# Substitutions in a nanobody directed at a YciI family protein

A lone tryptophan is the only aromatic residue in the mostly helical, carboxylate-rich site considered here. The target was a YciI family protein from Luteolibacter, possibly a single domain of it, and the binder was a nanobody. All structures and outcomes were computed, so each verdict reflects a modelled interface and not a laboratory measurement.

Target sequence: MQFVLLIIHADPARWNSLTTDQRNEVHEACGVWHQELVDKGVAVHAVGLQAPDTTTVVRQKSGSVIVTDGPFSESKEVIGGFEIIDCASKEEAIAIAGRFPALDAGAVIEVRPTVTGPCKD

Starting nanobody: DVQLQASGGGSVQAGGSLRLSCVASQNVDKFYYLGWYRQVPGSQRERVALIGFDSTNYAGSVEGRFTISRDNAKNSIYLQMNNLKPEDSAVYYCRASFLDSYWGQGTQVTVSS

In silico complex, binder last:
Amino acid sequence: MQFVLLIIHADPARWNSLTTDQRNEVHEACGVWHQELVDKGVAVHAVGLQAPDTTTVVRQKSGSVIVTDGPFSESKEVIGGFEIIDCASKEEAIAIAGRFPALDAGAVIEVRPTVTGPCKD
Amino acid sequence: DVQLQASGGGSVQAGGSLRLSCVASQNVDKFYYLGWYRQVPGSQRERVALIGFDSTNYAGSVEGRFTISRDNAKNSIYLQMNNLKPEDSAVYYCRASFLDSYWGQGTQVTVSS
């Protein structure tokens, strides 16, 4: 079964309260966590995203395509990346997400199962 | 506030075995990962073995000879070292990761030819 683990930077104040050494340790530990998923054959794909100020929004308005800079939402909660995993159950996906070290440093994970096939079955 | 106590070092002939132990002051399953490192005088500390939740990783020079393991009931990790070589002589340190890096005191391993 495939799940998206959507990594959200939900608490920038918590992240900013850490020392440089603590931030480096969290990053190293996230690398170990990811490598465990690779070694177990659970990791399908992983992508980190650049800061929200690199975002471009594309939408339709009055029959025209409109392109604007900046994030779609002005939310303080920022998507930082995602991991796609293939594991036996949602319970396993939740357990994997629960071991993500950055949860202690202001991150949150949304665990969402994927649909089968393209946009619709 | 996390303390790690490493032990089990000693002197052994080449081809011999030793088992290192590291006891933590807290439950070892709270840590992101744990590991063993070693250092000879004048060199950088080198990673020997890591244990995460579901996996282990070894330096190429020790793979097939060393085994890292964990006993959560005893708040401990171990390094079983088999077929020891003179090149394995070093001070061995255990490490635990949780927001910070925590290090044990070293234990000396000496392998004579």

Numbering runs sequentially along each chain, without an antibody scheme. Each step altered the parent, meaning the best nanobody design up to that point.

## 1. F53Y and D100N

In the binder's CDR2, Phe53 lay against target Arg99 and made a backbone hydrogen bond to Glu36; in CDR3, Asp100 hydrogen-bonded to target Gln22. Predicted affinity stayed level, and the parent was kept. Tyr53 reproduced both contacts, suggesting that a similar ring sufficed, while Asn100 only grazed the target.

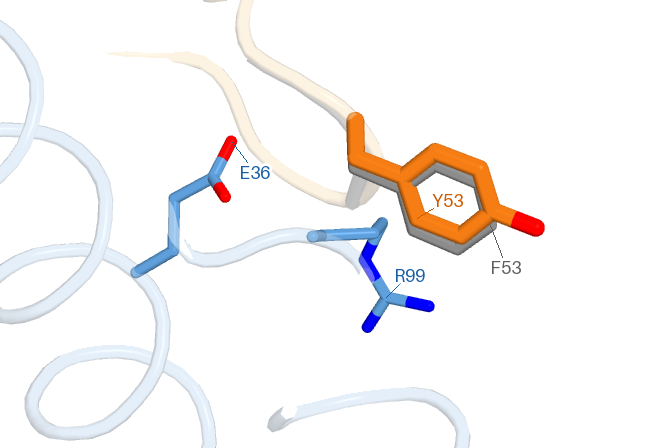
F53Y beside target Glu36 and Arg99, with the old side chain gray, the new one orange and target residues blue. These views use one predicted model apiece and draw its polar contacts as dashes; only those that persist from model to model count as bonds in the text.

## 2. S101F

Ser101 of CDR3 only brushed target Glu25. With S101F, the binder was predicted to grip the target far less well. No reliable pose emerged; a bulky ring may have been hard to accommodate beside the carboxylate.

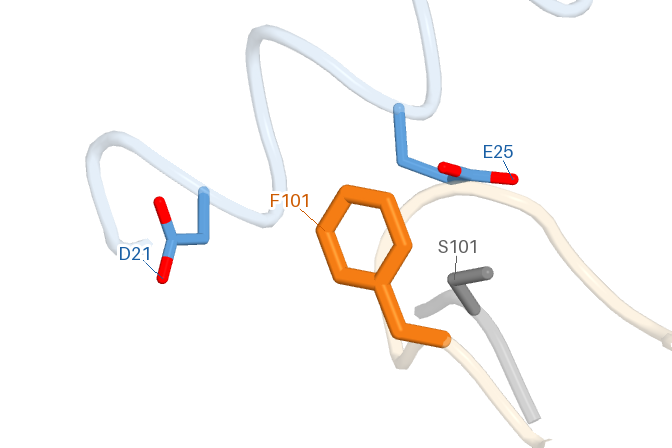
S101F laid onto the parent's pose, near target Asp21 and Glu25.

## 3. F53P and S55K

Both CDR2 residues adjoined target Glu36, Phe53 through its backbone and Ser55 through packing. Taken together, the substitutions appeared to disfavor predicted binding strongly. The complex could not be modelled with confidence. Proline lacks an amide hydrogen and could have distorted the loop, although lysine's share was unknown.

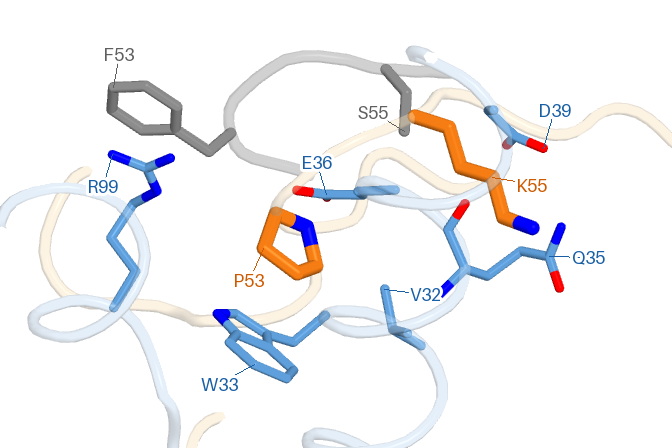
F53P and S55K laid onto the parent's pose, near target Glu36, Asp39 and Arg99.

## 4. F53L and L99I

Binder Phe53 rested on target Arg99, and binder Leu99 on target Asp104. Computed affinity for this pair was compromised. Leu53 retained the old contacts and Ile99 added target Gln22, but binder Asp54 came close to the like-charged target Glu36. That repulsion, or the missing ring, may have contributed.

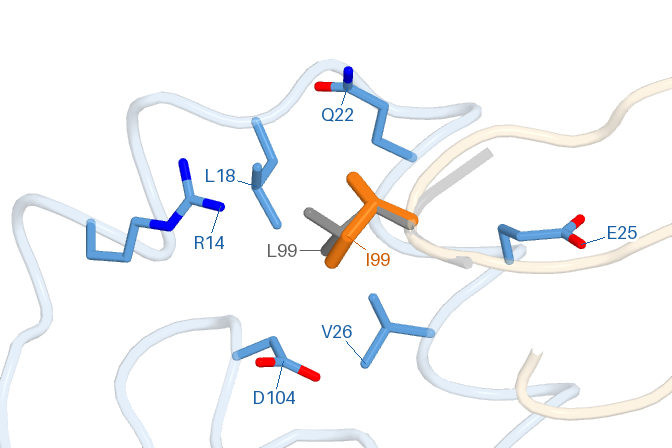
L99I among target Leu18, Gln22 and Asp104.

## 5. G52L and R95Q

Gly52 of CDR2 scarcely met target Glu36, whereas Arg95 of CDR3 formed salt bridges with target Glu25 and Glu28. Once both were replaced, the modelled interaction was severely undermined. No dependable pose remained. Glutamine could not supply the charge, and leucine may have crowded the helix.

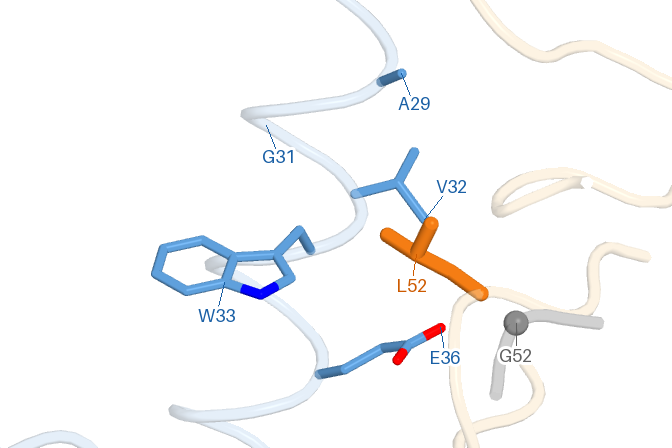
G52L laid onto the parent's pose, near target Val32, Trp33 and Glu36.

## 6. F53R and S101L

These substitutions replaced the ring against target Arg99 and the serine skirting target Glu25. The variant was expected to bind far less avidly than the parent. Its placement was uncertain, but one arginine facing another, or added bulk at binder position 101, could have been responsible.

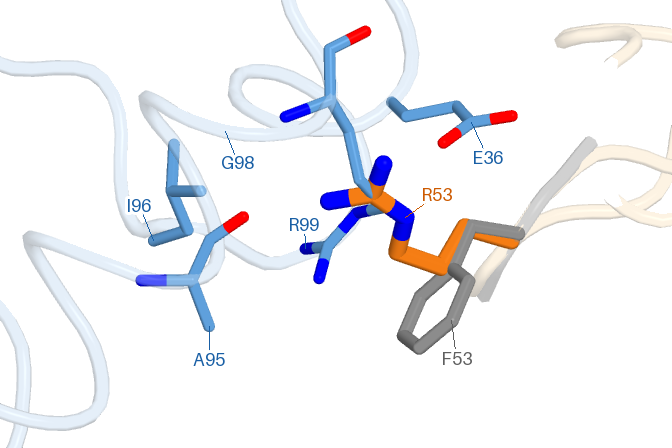
F53R laid onto the parent's pose, near target Glu36, Ile96 and Arg99.

## 7. D54Q and S97K

Asp54 of CDR2 leaned on target Lys40, and Ser97 of CDR3 hydrogen-bonded to target Glu25. Predicted affinity went down, and no trustworthy pose was obtained. Although lysine complements glutamate in charge, it may have been too long to replace the serine; the effect of Gln54 could not be separated.

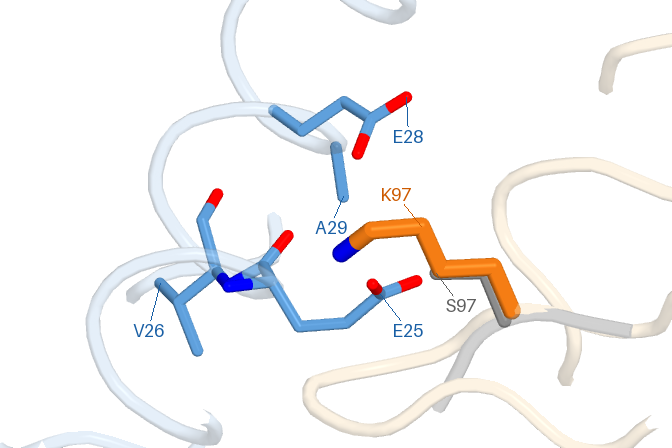
S97K laid onto the parent's pose, near target Glu25, Glu28 and Ala29.

## 8. L50F and F53L

Leu50 of CDR2 lightly touched target Val32, while Phe53 lay on target Arg99. With both substitutions, the binder's modelled grip was much weaker. Leu53 had allowed a defined pose in step 4, so the absence of one here tentatively implicated the larger Phe50.

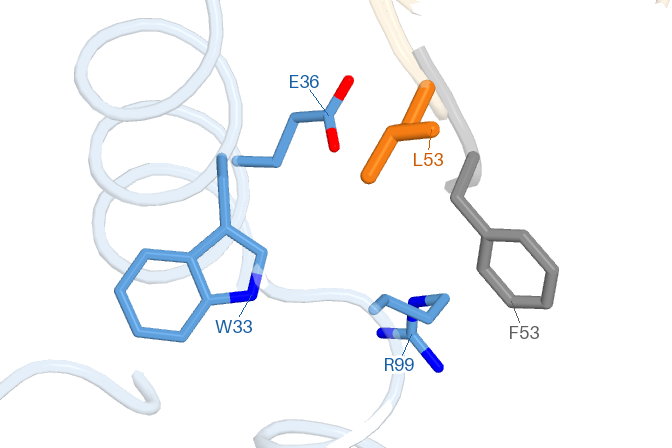
F53L with target Trp33, Glu36 and Arg99.

## 9. L50I and F53D

The same binder residues, facing target Val32 and Arg99, became isoleucine and aspartate. As a pair, they appeared highly unfavorable to predicted binding. No convincing pose was found. Aspartate might have paired with target Arg99, but it also removed a ring and brought negative charge near target Glu36.

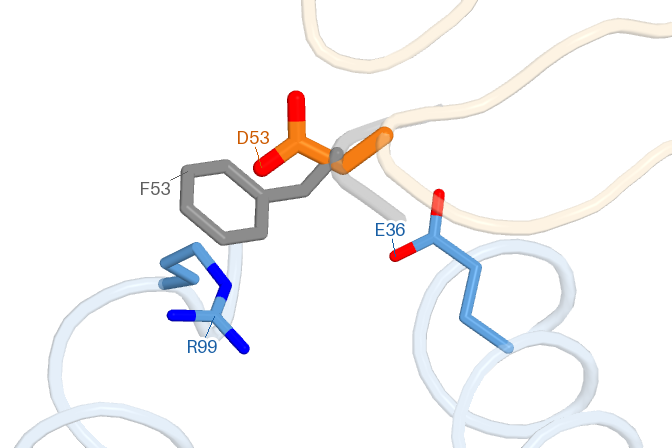
F53D with target Glu36 and Arg99.

## 10. G52E and D54Q

Binder Gly52 sat at the edge of target Glu36, and Asp54 against target Lys40. Computed affinity was heavily compromised. Without a secure pose the cause remained conjectural, though Glu52 would have added both bulk and like charge beside the target's glutamate.

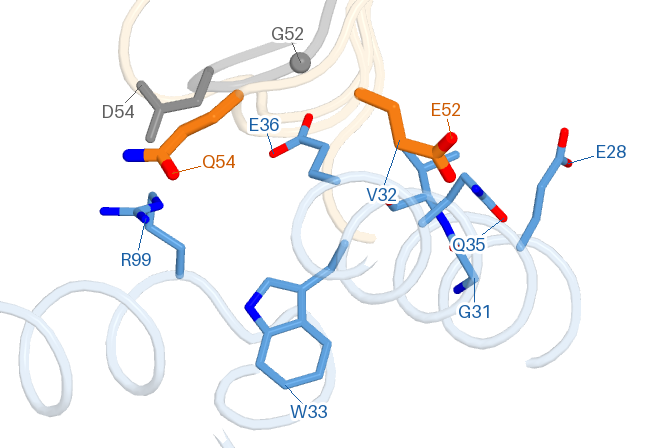
G52E and D54Q laid onto the parent's pose, near target Val32, Trp33 and Glu36.

## 11. N57R and F98R

Asn57 of CDR2 had no consistent partner, and Phe98 of CDR3 rested on target Asp104. Once both became arginine, the predicted interaction was strengthened, and this design became the parent. Arg57 lay along target Gln35 and formed a salt bridge with Asp39; Arg98 formed another with target Asp104. Charge complementarity probably helped, although neither substitution was tested alone.

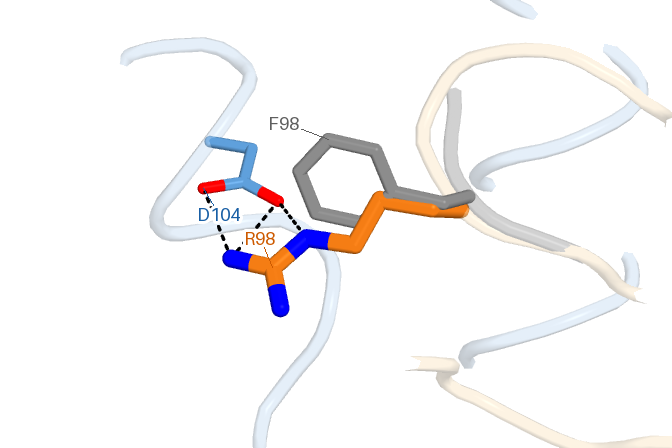
F98R beside target Asp104.

## 12. D54W

In this parent, Asp54 made a salt bridge with target Lys40 and a backbone hydrogen bond to Glu36. The D54W variant was predicted to bind far more avidly and was carried forward. Trp54 kept the backbone bond and packed against target Trp33, Glu36, Leu37, Lys40, Ile96 and Arg99, while binder Ser55 gained a hydrogen bond to target Asp39. Covering these nonpolar side chains and aliphatic stems apparently outweighed the lost ion pair.

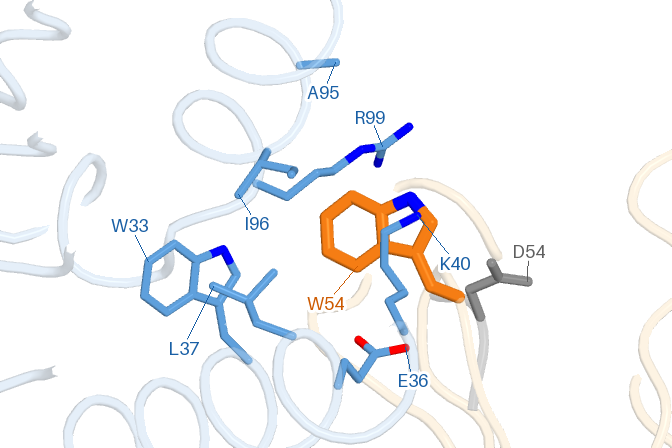
D54W among target Trp33, Glu36, Leu37, Lys40, Ile96 and Arg99.

## 13. D100N

Binder Asp100 still hydrogen-bonded to target Gln22. Predicted affinity was essentially flat, and the parent stood. Asn100 made the same bond, suggesting that the negative charge was dispensable.

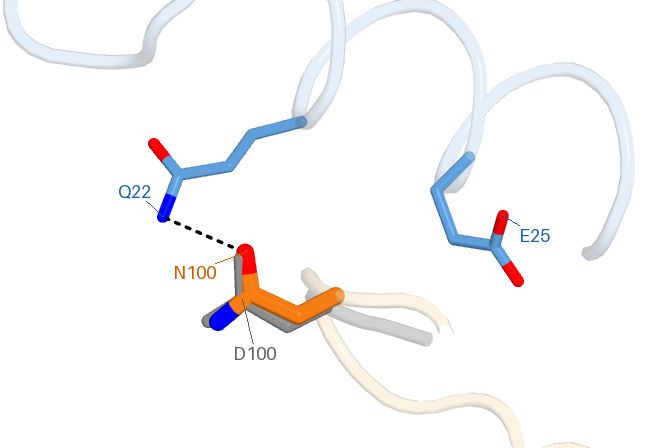
D100N near target Gln22 and Glu25.

## 14. G52I and F53W

Binder Gly52 grazed target Glu36, and Phe53 engaged both Glu36 and Arg99. With this pair, the computed grip was far poorer. The pose shifted: Ile52 met target Glu28, Ala29 and Val32, and Trp53 moved to target Pro101, losing the backbone bond. Binder Tyr33 also left target Ala29 and Val32. The added bulk seemed to have displaced the nanobody.

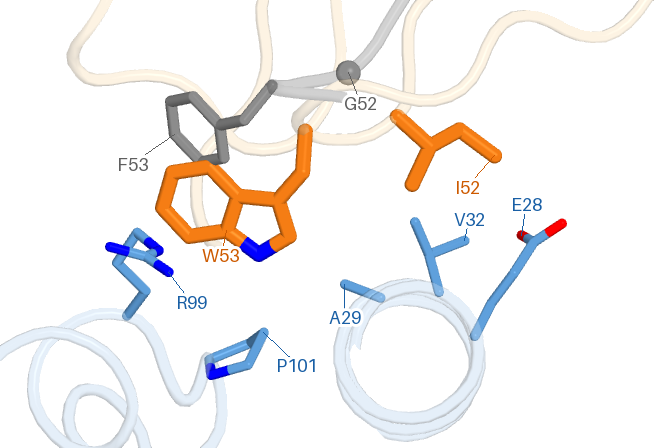
G52I and F53W, with the old binder laid onto the new pose, near target Glu28, Val32, Arg99 and Pro101.

## 15. Y32W and Y33F

In CDR1, Tyr32 covered target Ala29, Pro101 and Asp104, hydrogen-bonding to the last, while Tyr33 covered target Ala29 and Val32. Jointly, the substitutions appeared to favor predicted binding, giving a new parent. Trp32 lacked the hydrogen bond but also reached target Glu25 and Val26, and Phe33 added packing on target Glu28. Broader aromatic coverage was a plausible shared explanation.

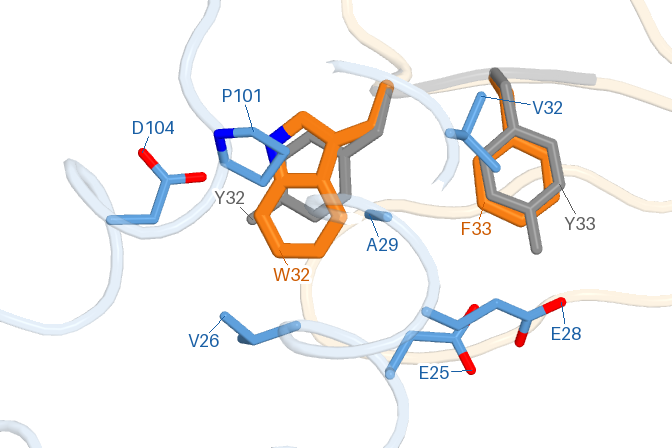
Y32W and Y33F over target Val26, Glu28, Ala29, Val32, Pro101 and Asp104.

## 16. F53H

Binder Phe53 still contacted target Glu36 and Arg99. Computed affinity was virtually unaltered, so phenylalanine stayed. His53 preserved both contacts, again suggesting that a modest ring sufficed. A new salt bridge from binder Asp29 to target Arg99 brought no evident net gain.

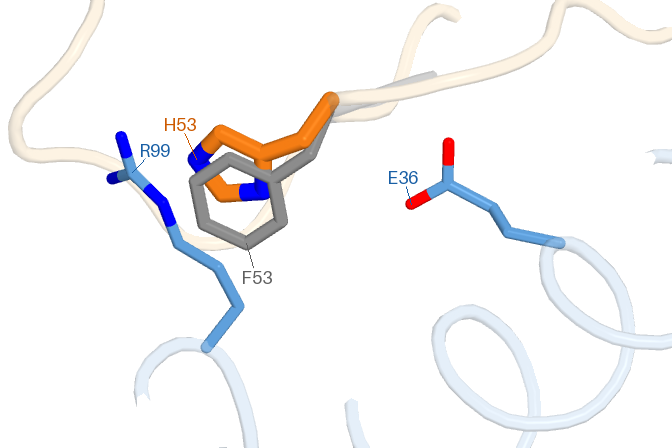
F53H beside target Glu36 and Arg99.

## 17. S55T and R57F

Binder Ser55 hydrogen-bonded to target Glu36 and Asp39, while Arg57 touched target Gln35 and paired with Asp39. After both substitutions, the modelled interaction remained about as strong, and the parent was retained. Thr55 traded the Asp39 bond for further bonding to Glu36, and Phe57 packed on target Val32, Gln35 and Glu36. These contacts may have offset the lost salt bridge.

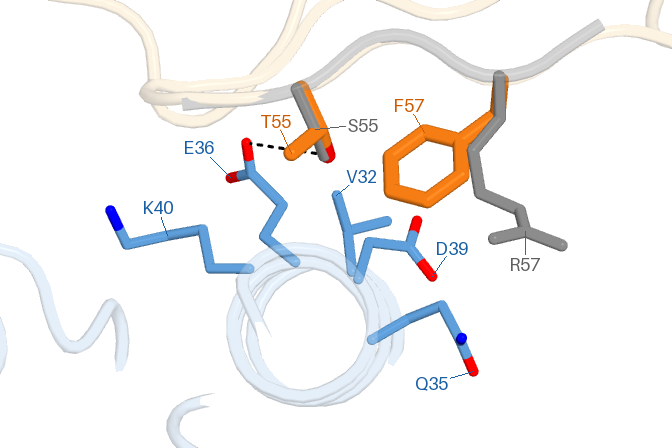
S55T and R57F near target Val32, Gln35, Glu36 and Asp39.

## 18. G52R and F53H

Binder Gly52 hardly reached target Glu36, to which Phe53 made its backbone bond. The variant was expected to bind much less avidly than the parent. Arg52 formed a salt bridge with target Glu36, but the backbone bond at position 53 disappeared and Trp54 lost target Trp33 and Arg99. Since F53H alone was neutral, arginine was the likely cause, probably by prying the loop away.

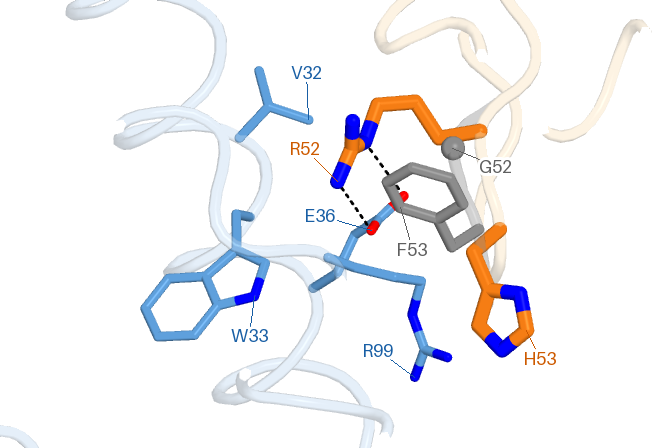
G52R and F53H near target Val32, Trp33, Glu36 and Arg99.

## What the target asks of a binder

The best design came from step 15 and carried Y32W, Y33F, D54W, N57R and F98R. Its interface was modelled with confidence, and its predicted binding was far better than that of the starting nanobody.

Final nanobody: DVQLQASGGGSVQAGGSLRLSCVASQNVDKFWFLGWYRQVPGSQRERVALIGFWSTRYAGSVEGRFTISRDNAKNSIYLQMNNLKPEDSAVYYCRASRLDSYWGQGTQVTVSS

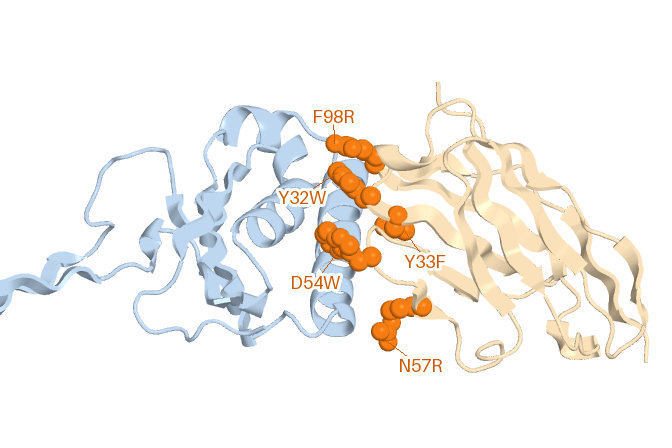
The final complex, with the target pale blue, the binder pale orange and side chains differing from the start as orange spheres.

The predictions favored aromatic packing supported by complementary charge. The clearest single gain was tryptophan at binder position 54, against target Trp33, Leu37 and Ile96. Tryptophan and phenylalanine at binder positions 32 and 33 together covered target Val26, Ala29, Val32 and Pro101. Binder position 53 accepted phenylalanine, tyrosine or histidine against target Arg99, with the CDR2 backbone bonded to Glu36.

Arginines at binder positions 95, 98 and 57 met the target's Glu25 and Glu28, Asp104, and Asp39, respectively, although phenylalanine served about as well at 57 alongside Thr55. Small polar residues at binder positions 55, 97 and 100 supplied hydrogen bonds.

The predictions argued against enlarging binder Gly52 or Ser101 and, less certainly, against replacing Leu50 or removing the ring at 53. Most of that evidence came from paired substitutions. Even a new salt bridge did not compensate when CDR2 lost its fit against the helix.